# Side-chain swaps in an antibody Fv against a J domain

The target was the J domain of diphthamide biosynthesis protein 4 from *Gibberella zeae*.

Target sequence: THYQVLNITSALLDTQHDSTPLIKRAYHRALLRNHPDKVANSDPSSVFFTVDQITTALNVLSSPSARVAYDAAL

Starting Fv, numbered sequentially along each chain: VH: QVQLVQSGAEVKKPGASVKVSCKAFGYTFTSSVIHWVRQAPGQGLEWVGWITPKNGKTNYAQKFQGRVTMTRDTSISTAYMELSRLRSDDTAVYYCARYAVEVESGTYSAYWGQGTMVTVSS VL: DIQMTQSPSSVSASVGDRVTIACRASQSISISLNWYQQRPGKAPQLLIYAAKFLVSGVPSRFSGSGSGTDFTLTINSLQPEDFATYYCQQSSRRSSTFGGGTKLEIK

Co-folded model of the target and the binder:
Amino acid sequence: THYQVLNITSALLDTQHDSTPLIKRAYHRALLRNHPDKVANSDPSSVFFTVDQITTALNVLSSPSARVAYDAAL
Amino acid sequence: QVQLVQSGAEVKKPGASVKVSCKAFGYTFTSSVIHWVRQAPGQGLEWVGWITPKNGKTNYAQKFQGRVTMTRDTSISTAYMELSRLRSDDTAVYYCARYAVEVESGTYSAYWGQGTMVTVSS
Amino acid sequence: DIQMTQSPSSVSASVGDRVTIACRASQSISISLNWYQQRPGKAPQLLIYAAKFLVSGVPSRFSGSGSGTDFTLTINSLQPEDFATYYCQQSSRRSSTFGGGTKLEIK
Repeated sequence: THYQVLNITSALLDTQHDSTPLIKRAYHRALLRNHPDKVANSDPSSVFFTVDQITTALNVLSSPSARVAYDAAL
Repeated sequence: QVQLVQSGAEVKKPGASVKVSCKAFGYTFTSSVIHWVRQAPGQGLEWVGWITPKNGKTNYAQKFQGRVTMTRDTSISTAYMELSRLRSDDTAVYYCARYAVEVESGTYSAYWGQGTMVTVSS
Repeated sequence: DIQMTQSPSSVSASVGDRVTIACRASQSISISLNWYQQRPGKAPQLLIYAAKFLVSGVPSRFSGSGSGTDFTLTINSLQPEDFATYYCQQSSRRSSTFGGGTKLEIK
């Protein structure tokens, strides 16, 4: 899920009046967590996400209308 | 203090090999990938490849496949790049570089060696 | 391999100017682009990673933008120490490629 990609929960987002700062911080950390150098230096069993997946997660979860549609389809 | 110290300048003839060393200080050597980048005189930067000191895994630019070998010795925190069958157009400064990725603090930093001039002349 | 094209190859500017340098990738690289500064005789220094994030200690007059294939580095209020050559770099899990460089010269 987009929540797994950014390592955040829908419950956490729901505690925020404006969730944008929290989502942007999660986005930045996700880029670093999935950085090519981290991937190269990791165990083969580690799960990583692509930059496209991380960017999509940001765009969907930071748009209220896109997030509502996304959550409804879960 | 993070520092990468490279071996001294080399002069080689075409057809020979060169091995450049890069000794790491001030951090856990196995925690970061080491990249190698070269720069011919008056020219731009060219990526050669990387090595993971943790397990010795490598990834080379296609141009260098078959001619470059990257190794490391974790007991002395040193990475090596060996380039064989040297040609005059291999004349360049060769750099090693380490990138520090700090997820929780949200920081990313780069540390470069001082460079090693390799001159290939007949 | 992905080709990285920088423009212009050189630019003359005065202290205080705003300078913009462009970098184009031959195929989409999303935001996987770094910017470097290299002063003569020195190793390159990383300024920006992931298209827009400043490395710690880099002055805020530097900024990056773009995604996909078209990227820019902007220097607001150029300082004497900014006269250098600038390189973009695509960096992926599989490979890395540098642009040809842009030399920034004092007018």

All structures and binding outcomes here came from computation, not measurement.

## Trial 1

The binder was modified through VH H35N, VH E102F and VL F53Q, and its predicted affinity fell sharply. VH H35 in CDR-H1 had hydrogen-bonded to target D37, VL F53 in CDR-L2 had rested on target helix residues Y27, H28 and L31, and VH E102 in CDR-H3 had grazed target L32. The variant could not be placed reliably, so its contacts were unknown. The starting design was retained.

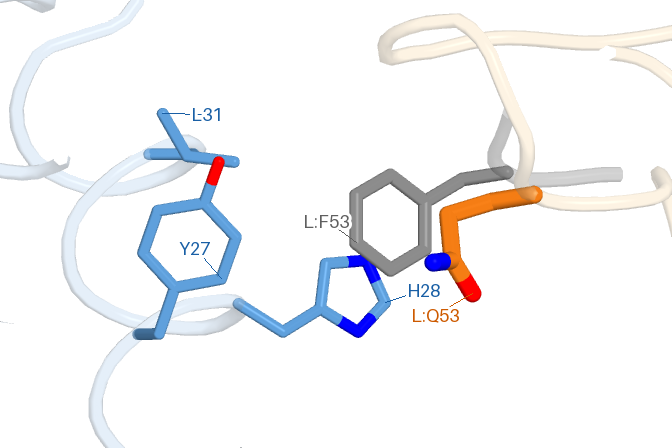
VL F53Q overlaid on the earlier pose beside target Y27, H28 and L31, with the old side chain gray, the new one orange and target residues blue. These views use one predicted model apiece and draw its polar contacts as dashes; the text counts only contacts that most of the models share.

## Trial 2

If VH G106A, VL I31L and VL Y49D went ahead, the best design so far was predicted to remain the better binder. VH A106 gained packing on target H28, while VL residue 31 in CDR-L1 shifted from target L31 and V51 to Y27. The framework residue VL Y49 had covered target H28 and L32 and hydrogen-bonded to H28; the short aspartate scarcely reached either.

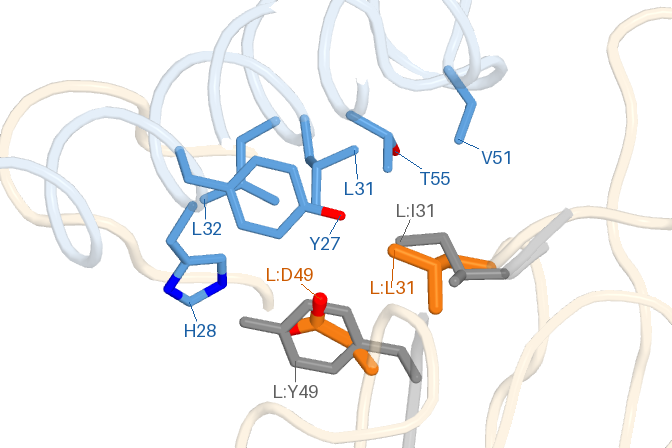
VL I31L and Y49D near target Y27, H28, L31, L32 and V51.

## Trial 3

The sequence containing VH S32N was predicted to bind about as tightly as the best design so far. Serine and asparagine alike only brushed target N41 from CDR-H1, and the swap was not kept.

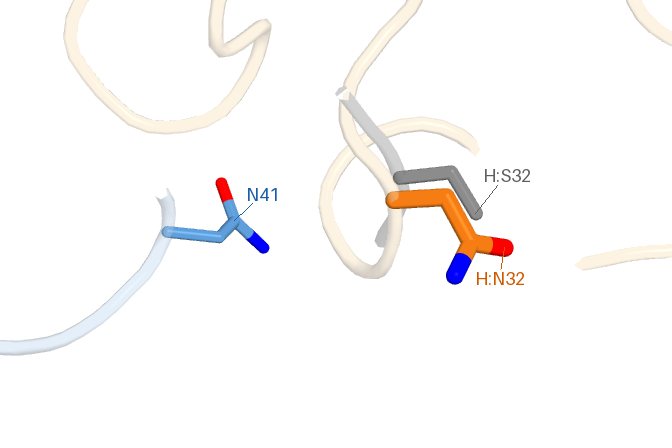
VH S32N beside target N41.

## Trial 4

When VL F53G was introduced into the best design so far, predicted binding declined steeply. Glycine left no side chain to cover target Y27, H28 and L31, and no dependable pose emerged. Made alone, this swap suggested that the ring was an important support against the helix.

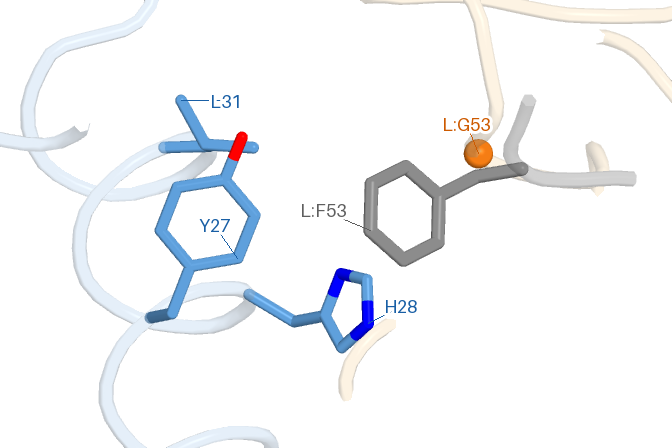
VL F53G beside target Y27, H28 and L31.

## Trial 5

Together, VH E102D, VL Y49A and VL R93S made the modelled binding worse. VH residue 102 stayed marginal, but VL A49 lost the tyrosine's hold on the target. In CDR-L3, VL S93 still met target P36 and V39 but lacked arginine's hydrogen bond to the target F49 backbone. Either VL loss could have contributed.

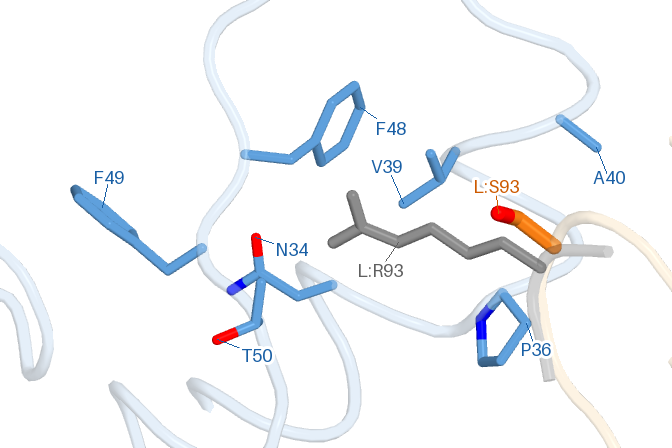
VL R93S near target P36, V39 and F49.

## Trial 6

With the binder altered through VH T30Q, VH V103D and VL F53L, computed affinity fell. VH Q30 preserved a backbone hydrogen bond to target N41. In CDR-H3, VH D103 gave up valine's packing on target R29 and formed a salt bridge with target K38. VL L53 reached only target H28. The new charge pair apparently did not repay the losses.

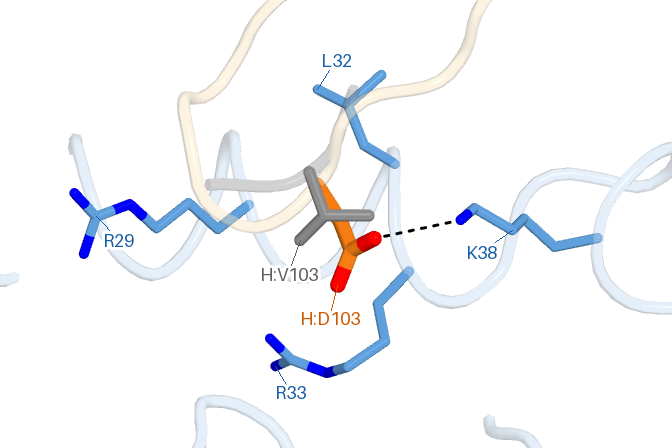
VH V103D among target R29, L32, R33 and K38.

## Trial 7

If VH T52V, VH E104R and VL R93S were adopted, the best design so far was expected to bind better than the result. VH V52 in CDR-H2 extended its packing from target A40 to N41. However, VH R104 lost a backbone hydrogen bond to target R29, perhaps through repulsion between like charges, and VL S93 retained only a faint touch on target P36.

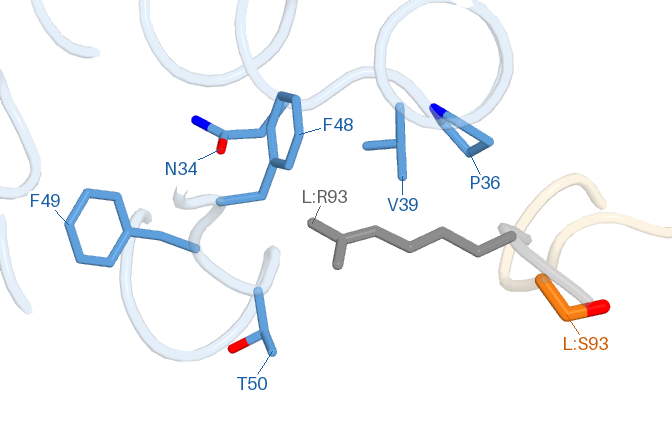
VL R93S with target P36, V39 and F49.

## Trial 8

The sequence carrying VH Y99N, VL F53Q and VL S92W bound more loosely in the prediction. VH N99 in CDR-H3 gained a hydrogen bond to target D37. VL Q53 gained one to target H28 but abandoned target Y27 and L31, while VL Y49 lost its own bond to that histidine. VL W92 found no lasting contact where serine had skimmed target P36.

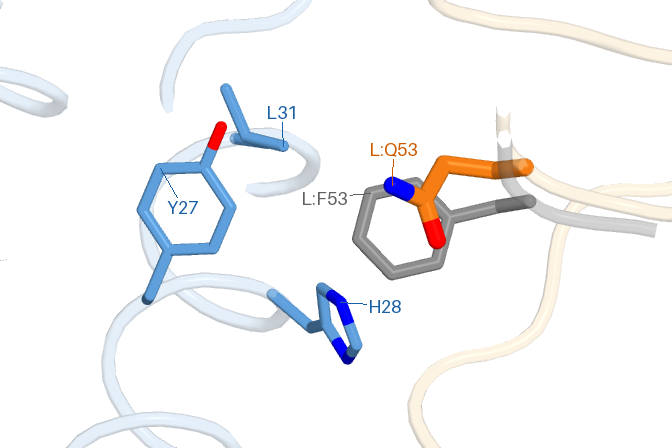
VL F53Q beside target Y27, H28 and L31.

## Trial 9

When VL Y49L entered the best design so far, computed binding declined. Leucine could not hydrogen-bond to target H28 and only grazed target L32 and H35. Hydrophobicity alone therefore seemed insufficient: like aspartate and alanine, leucine lacked tyrosine's long, hydroxyl-tipped ring.

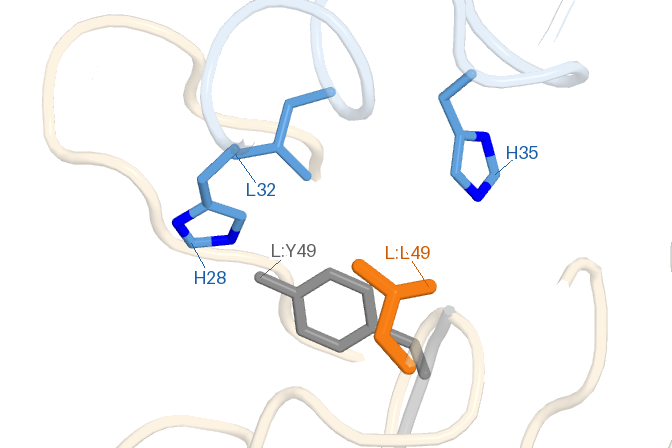
VL Y49L near target H28, L32 and H35.

## Trial 10

The swaps VH V101L, VH E104D and VL I31D made the Fv a far worse predicted binder. VH V101 in CDR-H3 had nestled against target L32, H35 and K38, VH E104 had bonded to target R29, and VL I31 had met target L31 and V51. A charge beside that last, nonpolar pair was plausibly costly, but without a trustworthy pose the cause stayed open.

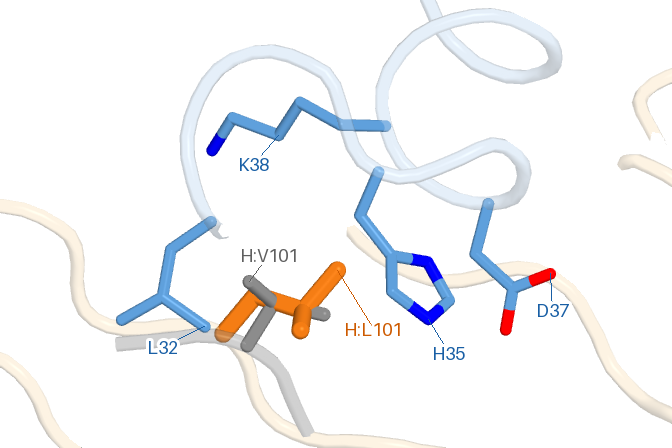
VH V101L among target L32, H35, D37 and K38.

## Trial 11

The binder was changed through VL S30Y, and its predicted affinity rose. In CDR-L1, serine's hydrogen bond to target D52 gave way to tyrosine packing across target V51 and D52. The broader surface probably outweighed the lost bond, although contacts also shifted elsewhere, with VH Y108 moving its hydrogen bond from target H35 to D37. This variant replaced the start as the best design so far.

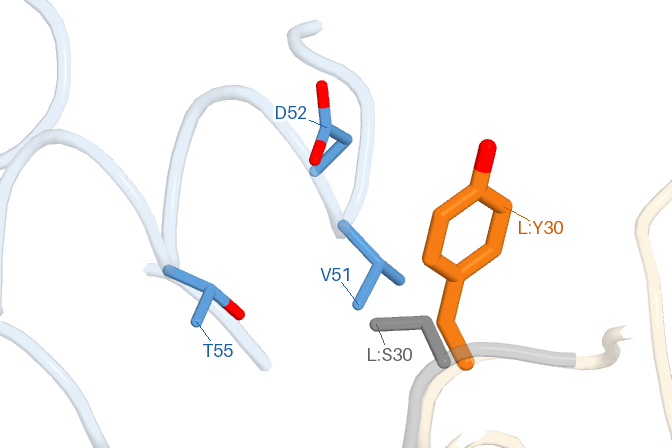
VL S30Y beside target V51, D52 and T55.

## Trial 12

If VH S31H, VH E102K and VL Y30R went ahead, the best design so far was predicted to remain much the better binder. The VH positions kept their contacts with target N41 and L32, and VL R30 retained its packing while adding a salt bridge to target D52. VH E104 lost its backbone bond to target R29, but the contacts hardly explained so large a drop.

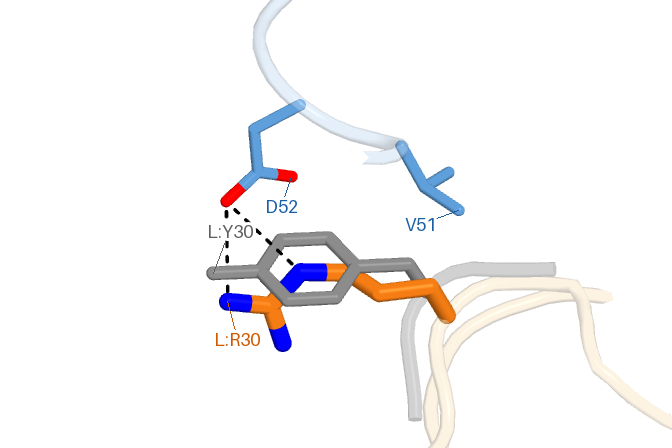
VL Y30R beside target V51 and D52.

## Trial 13

The sequence containing VH V101I, VL I31V and VL S91I was predicted to bind more tightly. VH I101 kept target L32 and K38, adding packing on target H35 and a backbone hydrogen bond to K38. In CDR-L3, VL I91 pressed against target H35 and P36, where serine had made little contact, while the smaller VL V31 kept target L31 but released V51. Better nonpolar filling may have helped, though no swap was isolated. All three were carried forward.

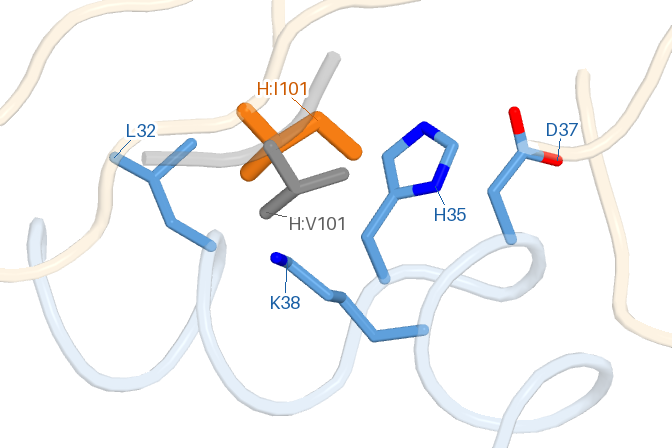
VH V101I among target L32, H35, D37 and K38.

## Trial 14

When VH T52V, VH Y99R and VL F53Y were introduced into the best design so far, modelled binding improved. VH R99 lay against target H35 and formed a salt bridge with target D37, which tyrosine had hardly reached. VH V52 added packing on target A40, whereas VL Y53 kept target H28 but lost Y27. Elsewhere, VH K54 lost its salt bridge to target D43. The new charge pair was a plausible but untested source of the gain, and all three swaps were kept.

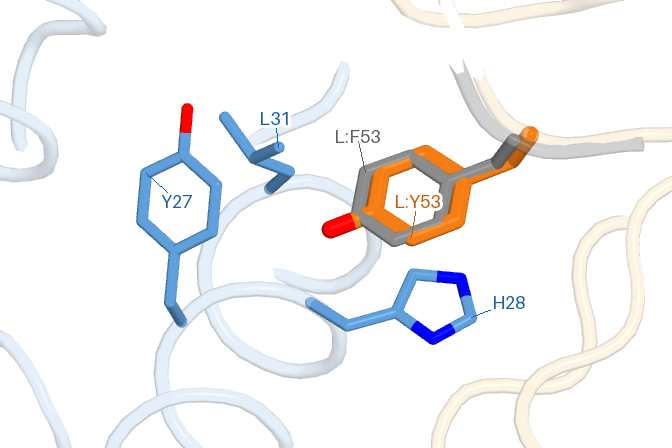
VL F53Y beside target Y27, H28 and L31.

## Trial 15

VH K57R made no appreciable difference to predicted binding. In CDR-H2, arginine hydrogen-bonded to the backbone of target A40, which lysine had only brushed. The bond may merely have replaced one to water, and the swap was left out.

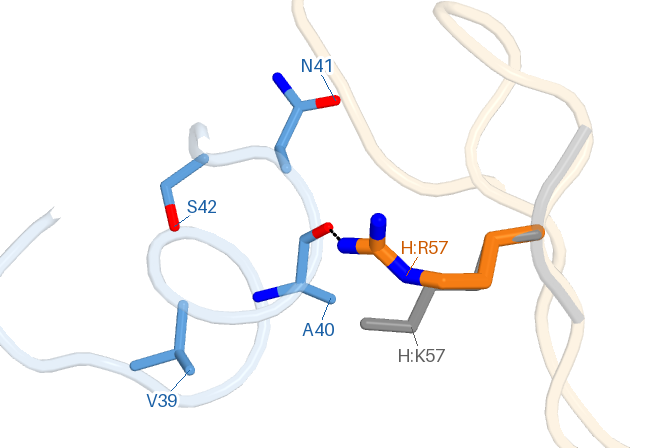
VH K57R near target V39, A40, N41 and S42.

## Trial 16

The binder was modified through VH V33K, VH V52W and VL I91K, and its computed affinity plunged. The old side chains had packed, respectively, against target D37, A40 with N41, and P36. No reliable pose was found; two long, charged lysines and a bulky tryptophan may have fitted these sites poorly.

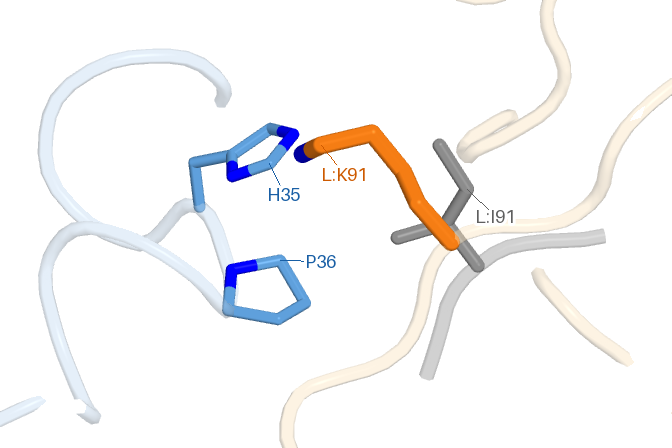
VL I91K overlaid on the earlier pose beside target H35 and P36.

## Trial 17

If VH R99K, I101H and V103E were made, the best design so far was expected to remain the stronger binder by far. VH K99 kept its charge yet lost the salt bridge to target D37. VH H101 hydrogen-bonded to target H35 and VH E103 paired with target R33, but both left target L32 and lost their backbone bonds. Polar contacts seemed a poor exchange for covering that leucine.

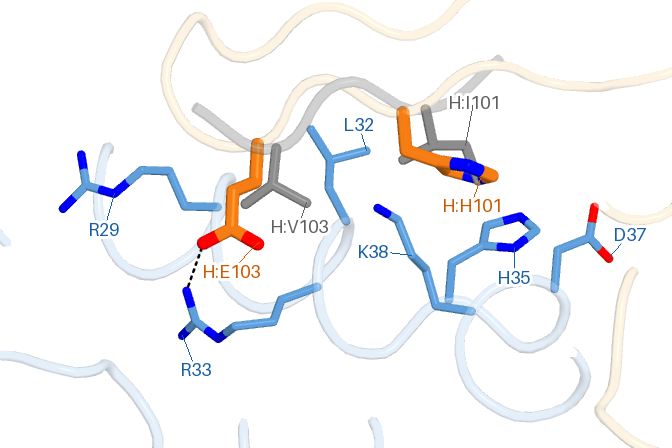
VH I101H and V103E among target R29, L32, R33, H35 and K38.

## Trial 18

The sequence bearing VH K54Y, VH I101F and VL Y53H was predicted to bind far more loosely. VH K54 had bonded to the target N41 backbone, VH I101 had fitted among target L32, H35 and K38, and VL Y53 had leaned on target H28. Crowding by VH F101 was conceivable, but the pose was too uncertain to tell, and the swaps were discarded.

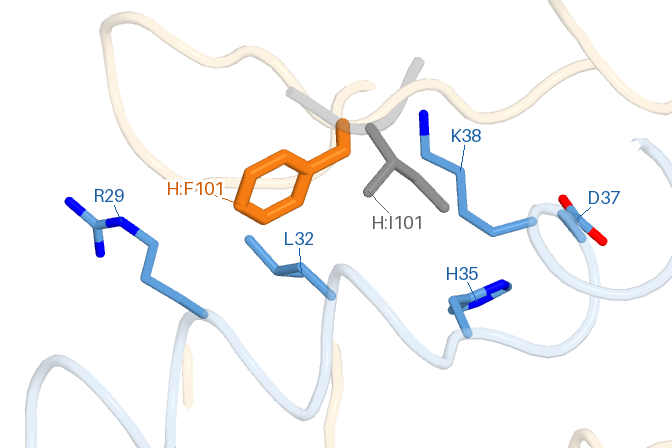
VH I101F overlaid on the earlier pose near target L32, H35 and K38.

## The resulting design and what the target favored

The best design overall came from trial 14. It carried VH T52V, Y99R and V101I with VL S30Y, I31V, F53Y and S91I, and was predicted to bind far better than the start, with a confidently modelled interface.

Final sequences: VH: QVQLVQSGAEVKKPGASVKVSCKAFGYTFTSSVIHWVRQAPGQGLEWVGWIVPKNGKTNYAQKFQGRVTMTRDTSISTAYMELSRLRSDDTAVYYCARRAIEVESGTYSAYWGQGTMVTVSS VL: DIQMTQSPSSVSASVGDRVTIACRASQSIYVSLNWYQQRPGKAPQLLIYAAKYLVSGVPSRFSGSGSGTDFTLTINSLQPEDFATYYCQQISRRSSTFGGGTKLEIK

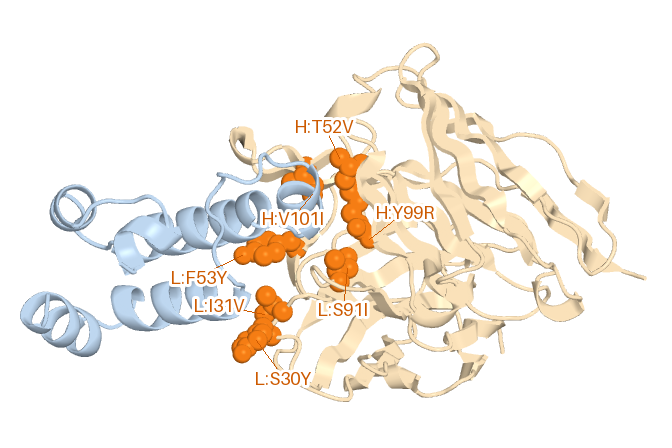
The final complex, with the target pale blue, the binder pale orange and side chains that differ from the start as orange spheres.

The predictions favored aromatic VL side chains: tyrosine at 30 against target V51 and D52, tyrosine at 49 against target H28 and L32, and phenylalanine or tyrosine at 53 against target H28. Single swaps supported the importance of each position.

Grouped swaps gave more tentative support to branched nonpolar residues, with VH I101 and V103 around target L32, VL V31 on target L31 and VL I91 on target P36. The favored polar partners were VH H35 and R99 for target D37, and VL R93 for the target F49 backbone.

The predictions argued against removing the VL rings and against combinations that put charges or bulky rings at the branched positions. An added hydrogen bond or salt bridge did not reliably improve predicted binding, especially when packing was surrendered to make it.